# Exploring an antibody interface with a DUF3795 protein

The target was a DUF3795 domain-containing protein from Bacillota: MKMPEKMEATMIAPCGVNCLACSAHVSNKKPCPGCRAPIEEITRKGCQNCANKQCAFEQGFQWCFQCSRFPCTRIKRLDQRYRQNYNVNLIQNGSDAKNDMDAFLQVQREFFACRSCGGIIDQHHQKCSECG

The starting antibody Fv, numbered sequentially along each chain, was: VH: DVQLQESGPSLVKPSQTLSLTCSVTGDSITSGQWSWIRKFPGNRLEYMGYVASNGLTGYNPSLKSRISITRDTSKNQYYLDLNSVTTEDTATYYCANVAKGYWGQGTLVTVSA VL: DIVLTQSPATLSVTPGNSVSLSCRASQSVSNILHWYQQKSHESPRLLIKFASKLESGIPSRFSGSGSGTDFTLSINSVETEDFGMYFCQQMLLEPFTFGGGTKLEIK

Folding the sequences together gives this model.
Amino acid sequence: MKMPEKMEATMIAPCGVNCLACSAHVSNKKPCPGCRAPIEEITRKGCQNCANKQCAFEQGFQWCFQCSRFPCTRIKRLDQRYRQNYNVNLIQNGSDAKNDMDAFLQVQREFFACRSCGGIIDQHHQKCSECG
Amino acid sequence: DVQLQESGPSLVKPSQTLSLTCSVTGDSITSGQWSWIRKFPGNRLEYMGYVASNGLTGYNPSLKSRISITRDTSKNQYYLDLNSVTTEDTATYYCANVAKGYWGQGTLVTVSA
Amino acid sequence: DIVLTQSPATLSVTPGNSVSLSCRASQSVSNILHWYQQKSHESPRLLIKFASKLESGIPSRFSGSGSGTDFTLSINSVETEDFGMYFCQQMLLEPFTFGGGTKLEIK
């Protein structure tokens, strides 16, 4: 899957996960449209009923970093798993997006763009979704 | 029994600053997202902006150069300042926590010379 | 900005009949769409959150459905207290926006 020219903020999950670089988006025949999409369109069961997403939306937030308790225990637990398994720092993502969302999106786009072919690097498999 | 109450002037002259206070009882403004919304003559609603529980603000781009939302957590109040008003800013102004369905009674502000 | 188009602008109904009010978004808002009722000289009253979640204290004759771009508020067996304005609102993407409203009036 090729990297789009502009990355949209709606592809950044409330928890800080980049849904554009998710394997369910880049490697599936029917790309996941992101965790903000209607539940029936979300391909991963964990994202359909995600407690972090539900908590943010119930408080009226678009992102967990708008909460005064950020980073909370639930976010810290998810961040630890993402750092250990995928080399992705969700708490840092949240902090960067809080400071300047447009700048954060530009950095994310460059970080996940394949230097060889311009495809999207799958964050879960740590390889380009287009050229391998 | 959460209550929101708007207070401020009902008449503001063009080019002046419109300043409103929302007083909140029964819930803390450090929890959730607290908004200002206005209703124009003709029943059009416009979301003006918010202050989140951590103090971050978001403003409608159509108002970004003129709007400021601030708060005083010790008084459990948050505020709207709208600079350089014109007659087109005449509206009923509401404070609200939209996600929880809390709305003030609304206050009509008329901008007239 | 995400535009919410409500139709019809006015809907006349005899009490006891059922109605459906439409809200169409210019782009997907997922299920982050809320419905409000506003009677004359009153504040908006939240009816439905997240397209289909009925608020506490709202009569069960109100229901919401839809996701993405097409949403419906249904009122089963309209009562005289239901007449007034109805607005949809999206809170997925800033700036948050409201629809133009549907006036429900007695036929």

Every structure and binding effect described here was computed rather than measured.

## The light-chain loops and their heavy-chain neighbours

Design 1 combined heavy-chain Ser31Lys with light-chain Phe50Tyr and was predicted to bind far worse than the starting antibody, which remained the incumbent. Ser31 had only grazed target Gln59, while Phe50 had rested against target Phe57. Tyrosine's added hydroxyl may have suited that hydrophobic contact poorly, but no reliable model of the complex emerged to show it.

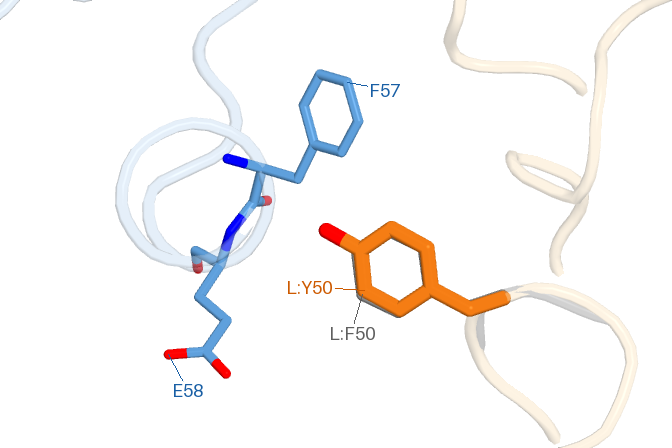
Light-chain Phe50Tyr overlaid on the incumbent's pose near target Phe57 and Glu58, with the old side chain gray, the new one orange and target residues blue. Dashes in these pictures mark polar contacts in a single prediction; the text counts only contacts that most of the models share.

Design 2, carrying heavy-chain Ala99Gly with light-chain Ser28Gly and Leu93Phe, was a much poorer predicted binder. The original residues had made only glancing contact: Ala99 with target Glu58 through Gly60, Ser28 with target Pro38, and Leu93 with target Thr10 and Gln62. Such faint contacts did not explain the loss, although glycine can loosen loops.

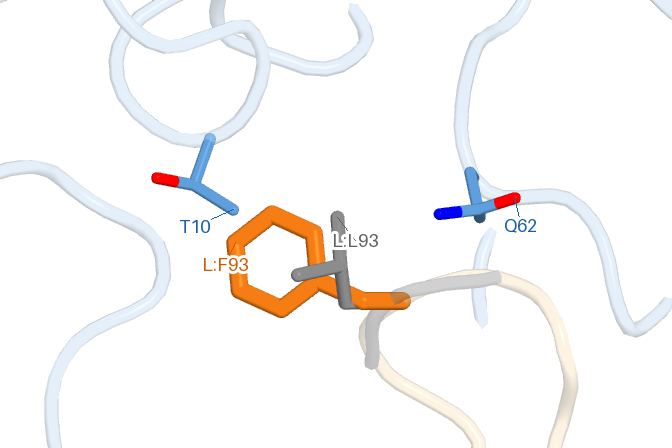
Light-chain Leu93Phe overlaid on the incumbent's pose beside target Thr10 and Gln62.

In design 3, heavy-chain Tyr50Lys and light-chain Phe96Tyr were predicted to destabilize the complex severely. Tyr50 had hydrogen-bonded to target Gln66, and Phe96 had lain against target Gln62. The new arrangement was uncertain, but a flexible, charged lysine may have been unable to reproduce a bond positioned by a rigid ring.

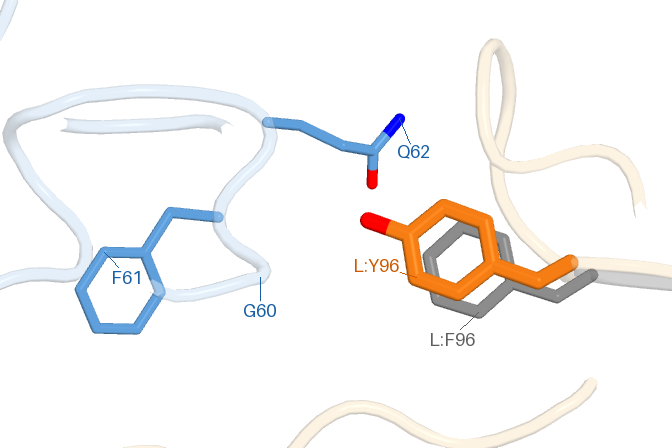
Light-chain Phe96Tyr superimposed on the incumbent's pose near target Gly60, Phe61 and Gln62.

## CDR-H2 and the patch around target Phe57

Heavy-chain Ser53Gln and Asn54Leu, in design 4, were predicted to impair binding greatly. Ser53 had hydrogen-bonded to the target backbone at Gln66 and Ser68, and Asn54 to that of Phe65. Glutamine may have been too long for so close an approach, and leucine's side chain cannot form hydrogen bonds. The design could not be placed dependably on the target.

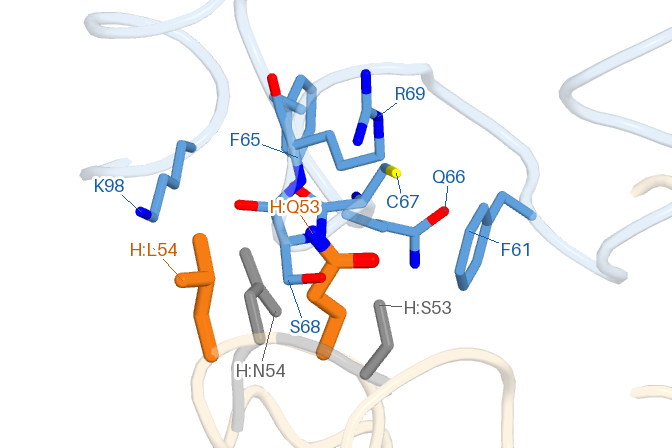
Heavy-chain Ser53Gln and Asn54Leu overlaid on the incumbent's pose along target Phe65 through Arg69.

Design 5 paired light-chain Ile32Val with Phe50Ile and was predicted to bind much worse. Both original side chains had pressed against target Phe57. Their replacements were still hydrophobic but smaller, so they plausibly covered too little of that ring, though their contacts remained unresolved.

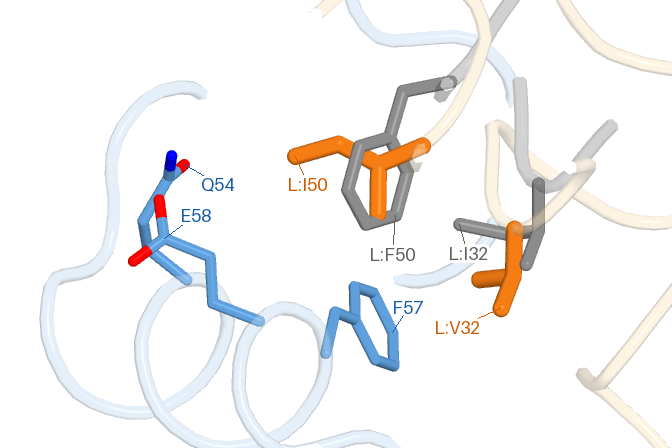
Light-chain Ile32Val and Phe50Ile with target Gln54, Phe57 and Glu58.

With heavy-chain Leu56Arg and light-chain Phe96Pro, design 6 was a far poorer predicted binder. Leu56 had nestled against target Phe65 and Lys98, where arginine could have met a repelling positive charge. Proline removed the ring beside target Gln62 and may have distorted CDR-L3. Without a trustworthy structure, either explanation remained possible.

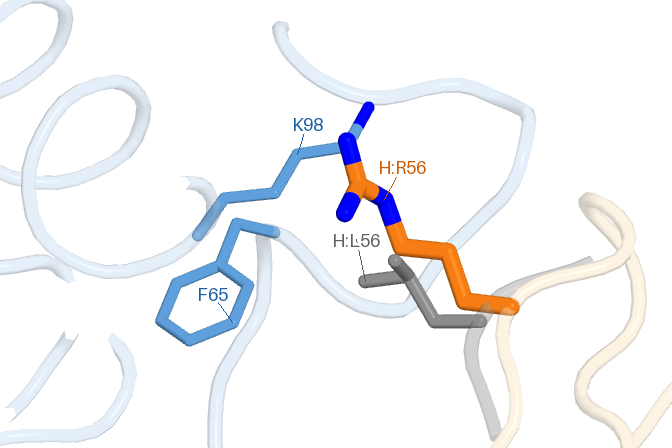
Heavy-chain Leu56Arg superimposed on the incumbent's pose beside target Phe65 and Lys98.

## CDR-H1 alongside CDR-H2

Design 7 introduced heavy-chain Ser31Asp and Asn54Tyr, which were predicted to destabilize the complex greatly. Aspartate added a charge near target Gln59. Tyrosine replaced a compact amide that had fitted against target Gln66 and Ser68 while bonding to the backbone. Crowding was a possible cause, but no clear binding mode emerged.

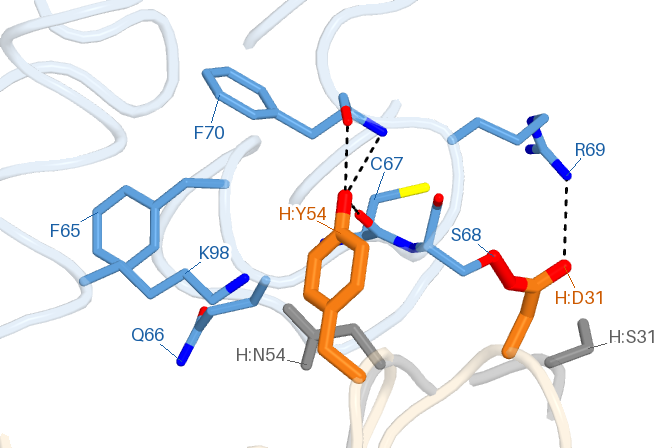
Heavy-chain Ser31Asp and Asn54Tyr with target Phe65 through Phe70.

Design 8, with heavy-chain Ser31Arg and Gln33Met, was predicted to bind better and became the incumbent. Arg31, like serine, merely brushed target Gln59. Gln33 had hydrogen-bonded to the backbone of target Gly60 and touched Phe61. Met33 lay against both, while its own backbone bonded to that of target Gln59. Methionine's flexible, nonpolar side chain may have suited this aromatic surface, although neither mutation was tested alone.

Other contacts shifted too. Among them, heavy-chain Ser53 reached target Phe61 and light-chain Leu92 reached target Thr10, while light-chain Ile32 parted from target Phe57.

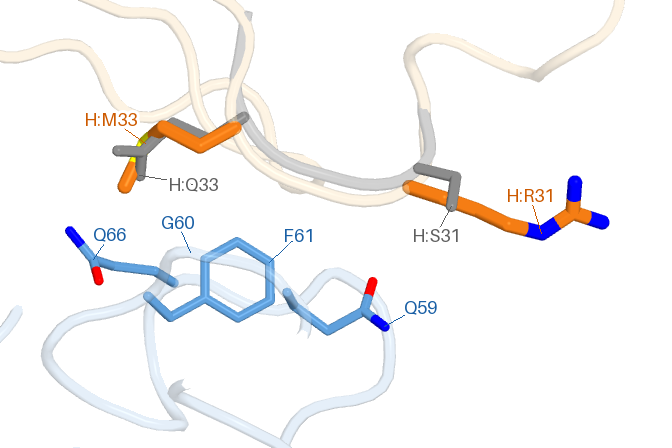
Heavy-chain Ser31Arg and Gln33Met near target Gln59, Gly60 and Phe61.

Adding heavy-chain Ser53Gln and Leu56Met in design 9 was predicted to impair binding severely, leaving no credible placement on the target. The mutations replaced the backbone-bonding serine and the leucine seated on target Phe65, Gln66 and Lys98. As in design 4, glutamine may have been too long at position 53, but again it was not the only change.

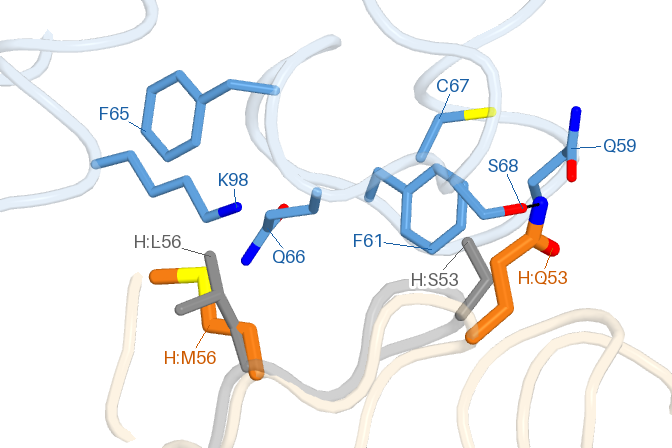
Heavy-chain Ser53Gln and Leu56Met with target Phe61, Phe65, Gln66, Ser68 and Lys98.

## CDR-L3 and the heavy-chain loops

Design 10 brought together heavy-chain Ile29Val with light-chain Met91Gln and Phe96Leu, and was a better predicted binder, becoming the incumbent. Met91 had made no lasting contact. Gln91 hydrogen-bonded to the backbone of target Phe57, leaned on Gly60 and bonded to Gln62 through its own backbone. Leu96 preserved the contact with target Gln62, and position 29 engaged the target neither before nor after.

An amide meeting exposed backbone offered the likeliest explanation, though the mutations were not separated. Elsewhere, light-chain Ile32 regained target Phe57, while heavy-chain Met33 lost its hold on target Gln59 and Gly60.

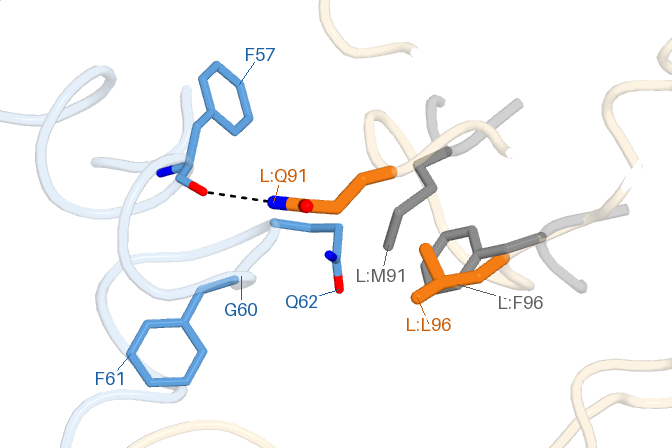
Light-chain Met91Gln and Phe96Leu near target Phe57, Gly60, Phe61 and Gln62.

Design 11, bearing heavy-chain Asn54Gly and light-chain Leu92Asp, was predicted to bind far worse. Glycine removed the side chain that had bonded to target Phe65. Leu92 had rested against target Arg36 and Phe57, with its backbone bonded to Arg36. Aspartate might have seemed a natural partner for arginine, but it sacrificed hydrophobic surface, and no convincing complex resulted.

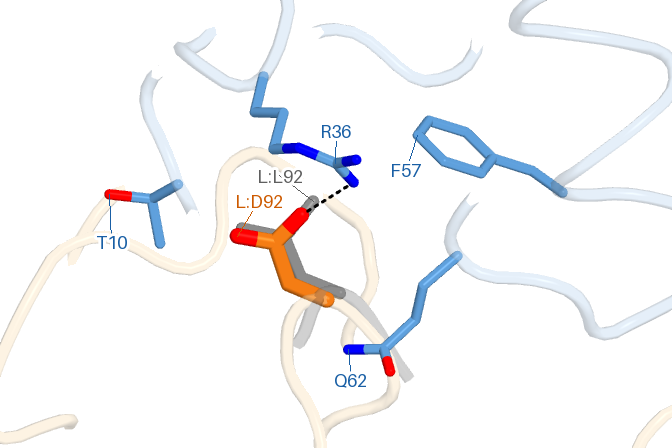
Light-chain Leu92Asp among target Thr10, Arg36, Phe57 and Gln62.

In design 12, heavy-chain Asn54Gly and Ala99Ile were predicted to improve binding, and both were carried forward. Ile99 settled against target Gln59 and Gly60, which alanine had scarcely reached, perhaps filling a gap. Gly54 gave up asparagine's contacts, but neighbouring Ser53 gained a hydrogen bond to the backbone of target Cys67. Light-chain Gln91 switched its bond from the backbone of target Phe57 to that of Gly60. Since Gly54 was tolerated here, Leu92Asp became the likelier culprit in design 11.

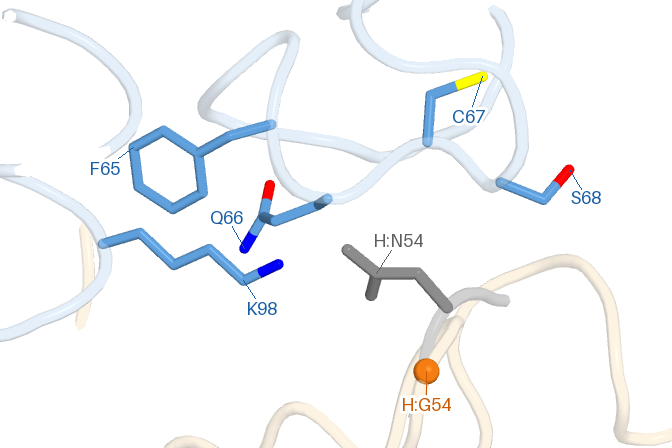
Heavy-chain Asn54Gly beside target Phe65 through Ser68 and Lys98.

Heavy-chain Thr30Tyr and light-chain Leu92Tyr made design 13 a much poorer predicted binder than the new incumbent. Thr30 had only skimmed target Ser68, whereas Leu92 had sat against target Arg36 and Phe57. A bulky ring may have fitted poorly at either site, but the new contacts could not be established.

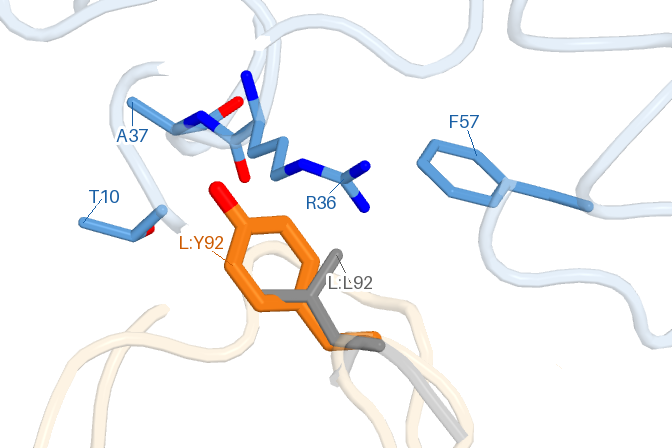
Light-chain Leu92Tyr overlaid on the incumbent's pose near target Thr10, Arg36, Ala37 and Phe57.

Design 14 combined heavy-chain Gly32Ala and light-chain Leu92Gly, which were predicted to destabilize the complex strongly. Alanine added a methyl group near target Phe61, while glycine erased the side chain facing target Arg36 and Phe57. The structure was uncertain, but the outcome again suggested that leucine's size and shape mattered there.

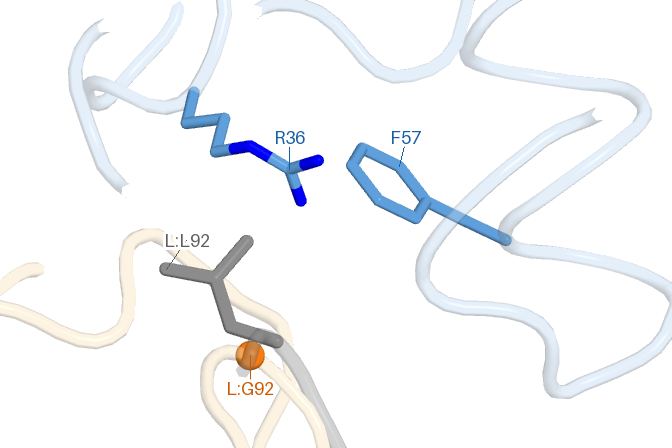
Light-chain Leu92Gly superimposed on the incumbent's pose beside target Arg36 and Phe57.

Design 15 restored starting residues through heavy-chain Ile99Ala and light-chain Leu96Phe, and was predicted to bind far worse, with no dependable binding mode. Alanine presumably surrendered isoleucine's contact with target Gln59 and Gly60, while phenylalanine returned bulk beside target Gln62. Earlier incumbents had accommodated both residues, so their effect apparently depended on the surrounding mutations.

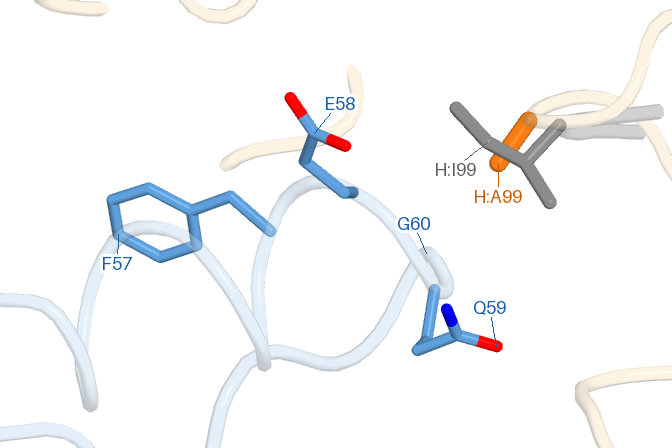
Heavy-chain Ile99Ala alongside target Phe57 through Gly60.

## The whole interface

Design 12 was the best overall, a far better predicted binder than the start, with a confidently modelled interface. It carried heavy-chain Ile29Val, Ser31Arg, Gln33Met, Asn54Gly and Ala99Ile, plus light-chain Met91Gln and Phe96Leu.

Its sequence was: VH: DVQLQESGPSLVKPSQTLSLTCSVTGDSVTRGMWSWIRKFPGNRLEYMGYVASGGLTGYNPSLKSRISITRDTSKNQYYLDLNSVTTEDTATYYCANVIKGYWGQGTLVTVSA VL: DIVLTQSPATLSVTPGNSVSLSCRASQSVSNILHWYQQKSHESPRLLIKFASKLESGIPSRFSGSGSGTDFTLSINSVETEDFGMYFCQQQLLEPLTFGGGTKLEIK

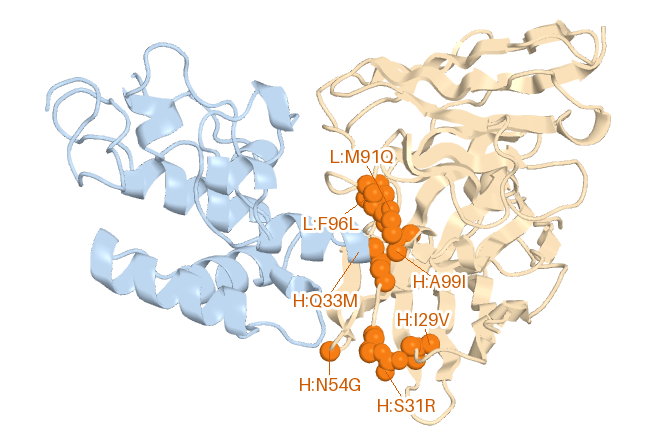
The final complex, with the target pale blue, the antibody pale orange and side chains that differ from the start as orange spheres.

The predictions favored hydrophobic side chains along target Phe57 through Phe65: light-chain Ile32, Phe50 and Leu92 around Phe57, heavy-chain Ile99 on Gln59 and Gly60, heavy-chain Met33 on Phe61, light-chain Leu96 on Gln62, and heavy-chain Leu56 on Phe65. They also favored well-placed polar groups, with heavy-chain Ser53 and light-chain Gln91 bonding to target backbone, and heavy-chain Tyr50 and light-chain Glu94 to target Gln66.

Because mutations always came in combination, the warnings were less certain. The predictions disfavored designs that replaced light-chain Leu92, shrank the side chains around target Phe57, lengthened heavy-chain Ser53, put leucine or tyrosine at heavy-chain position 54, or placed positive charge at heavy-chain positions 50 or 56.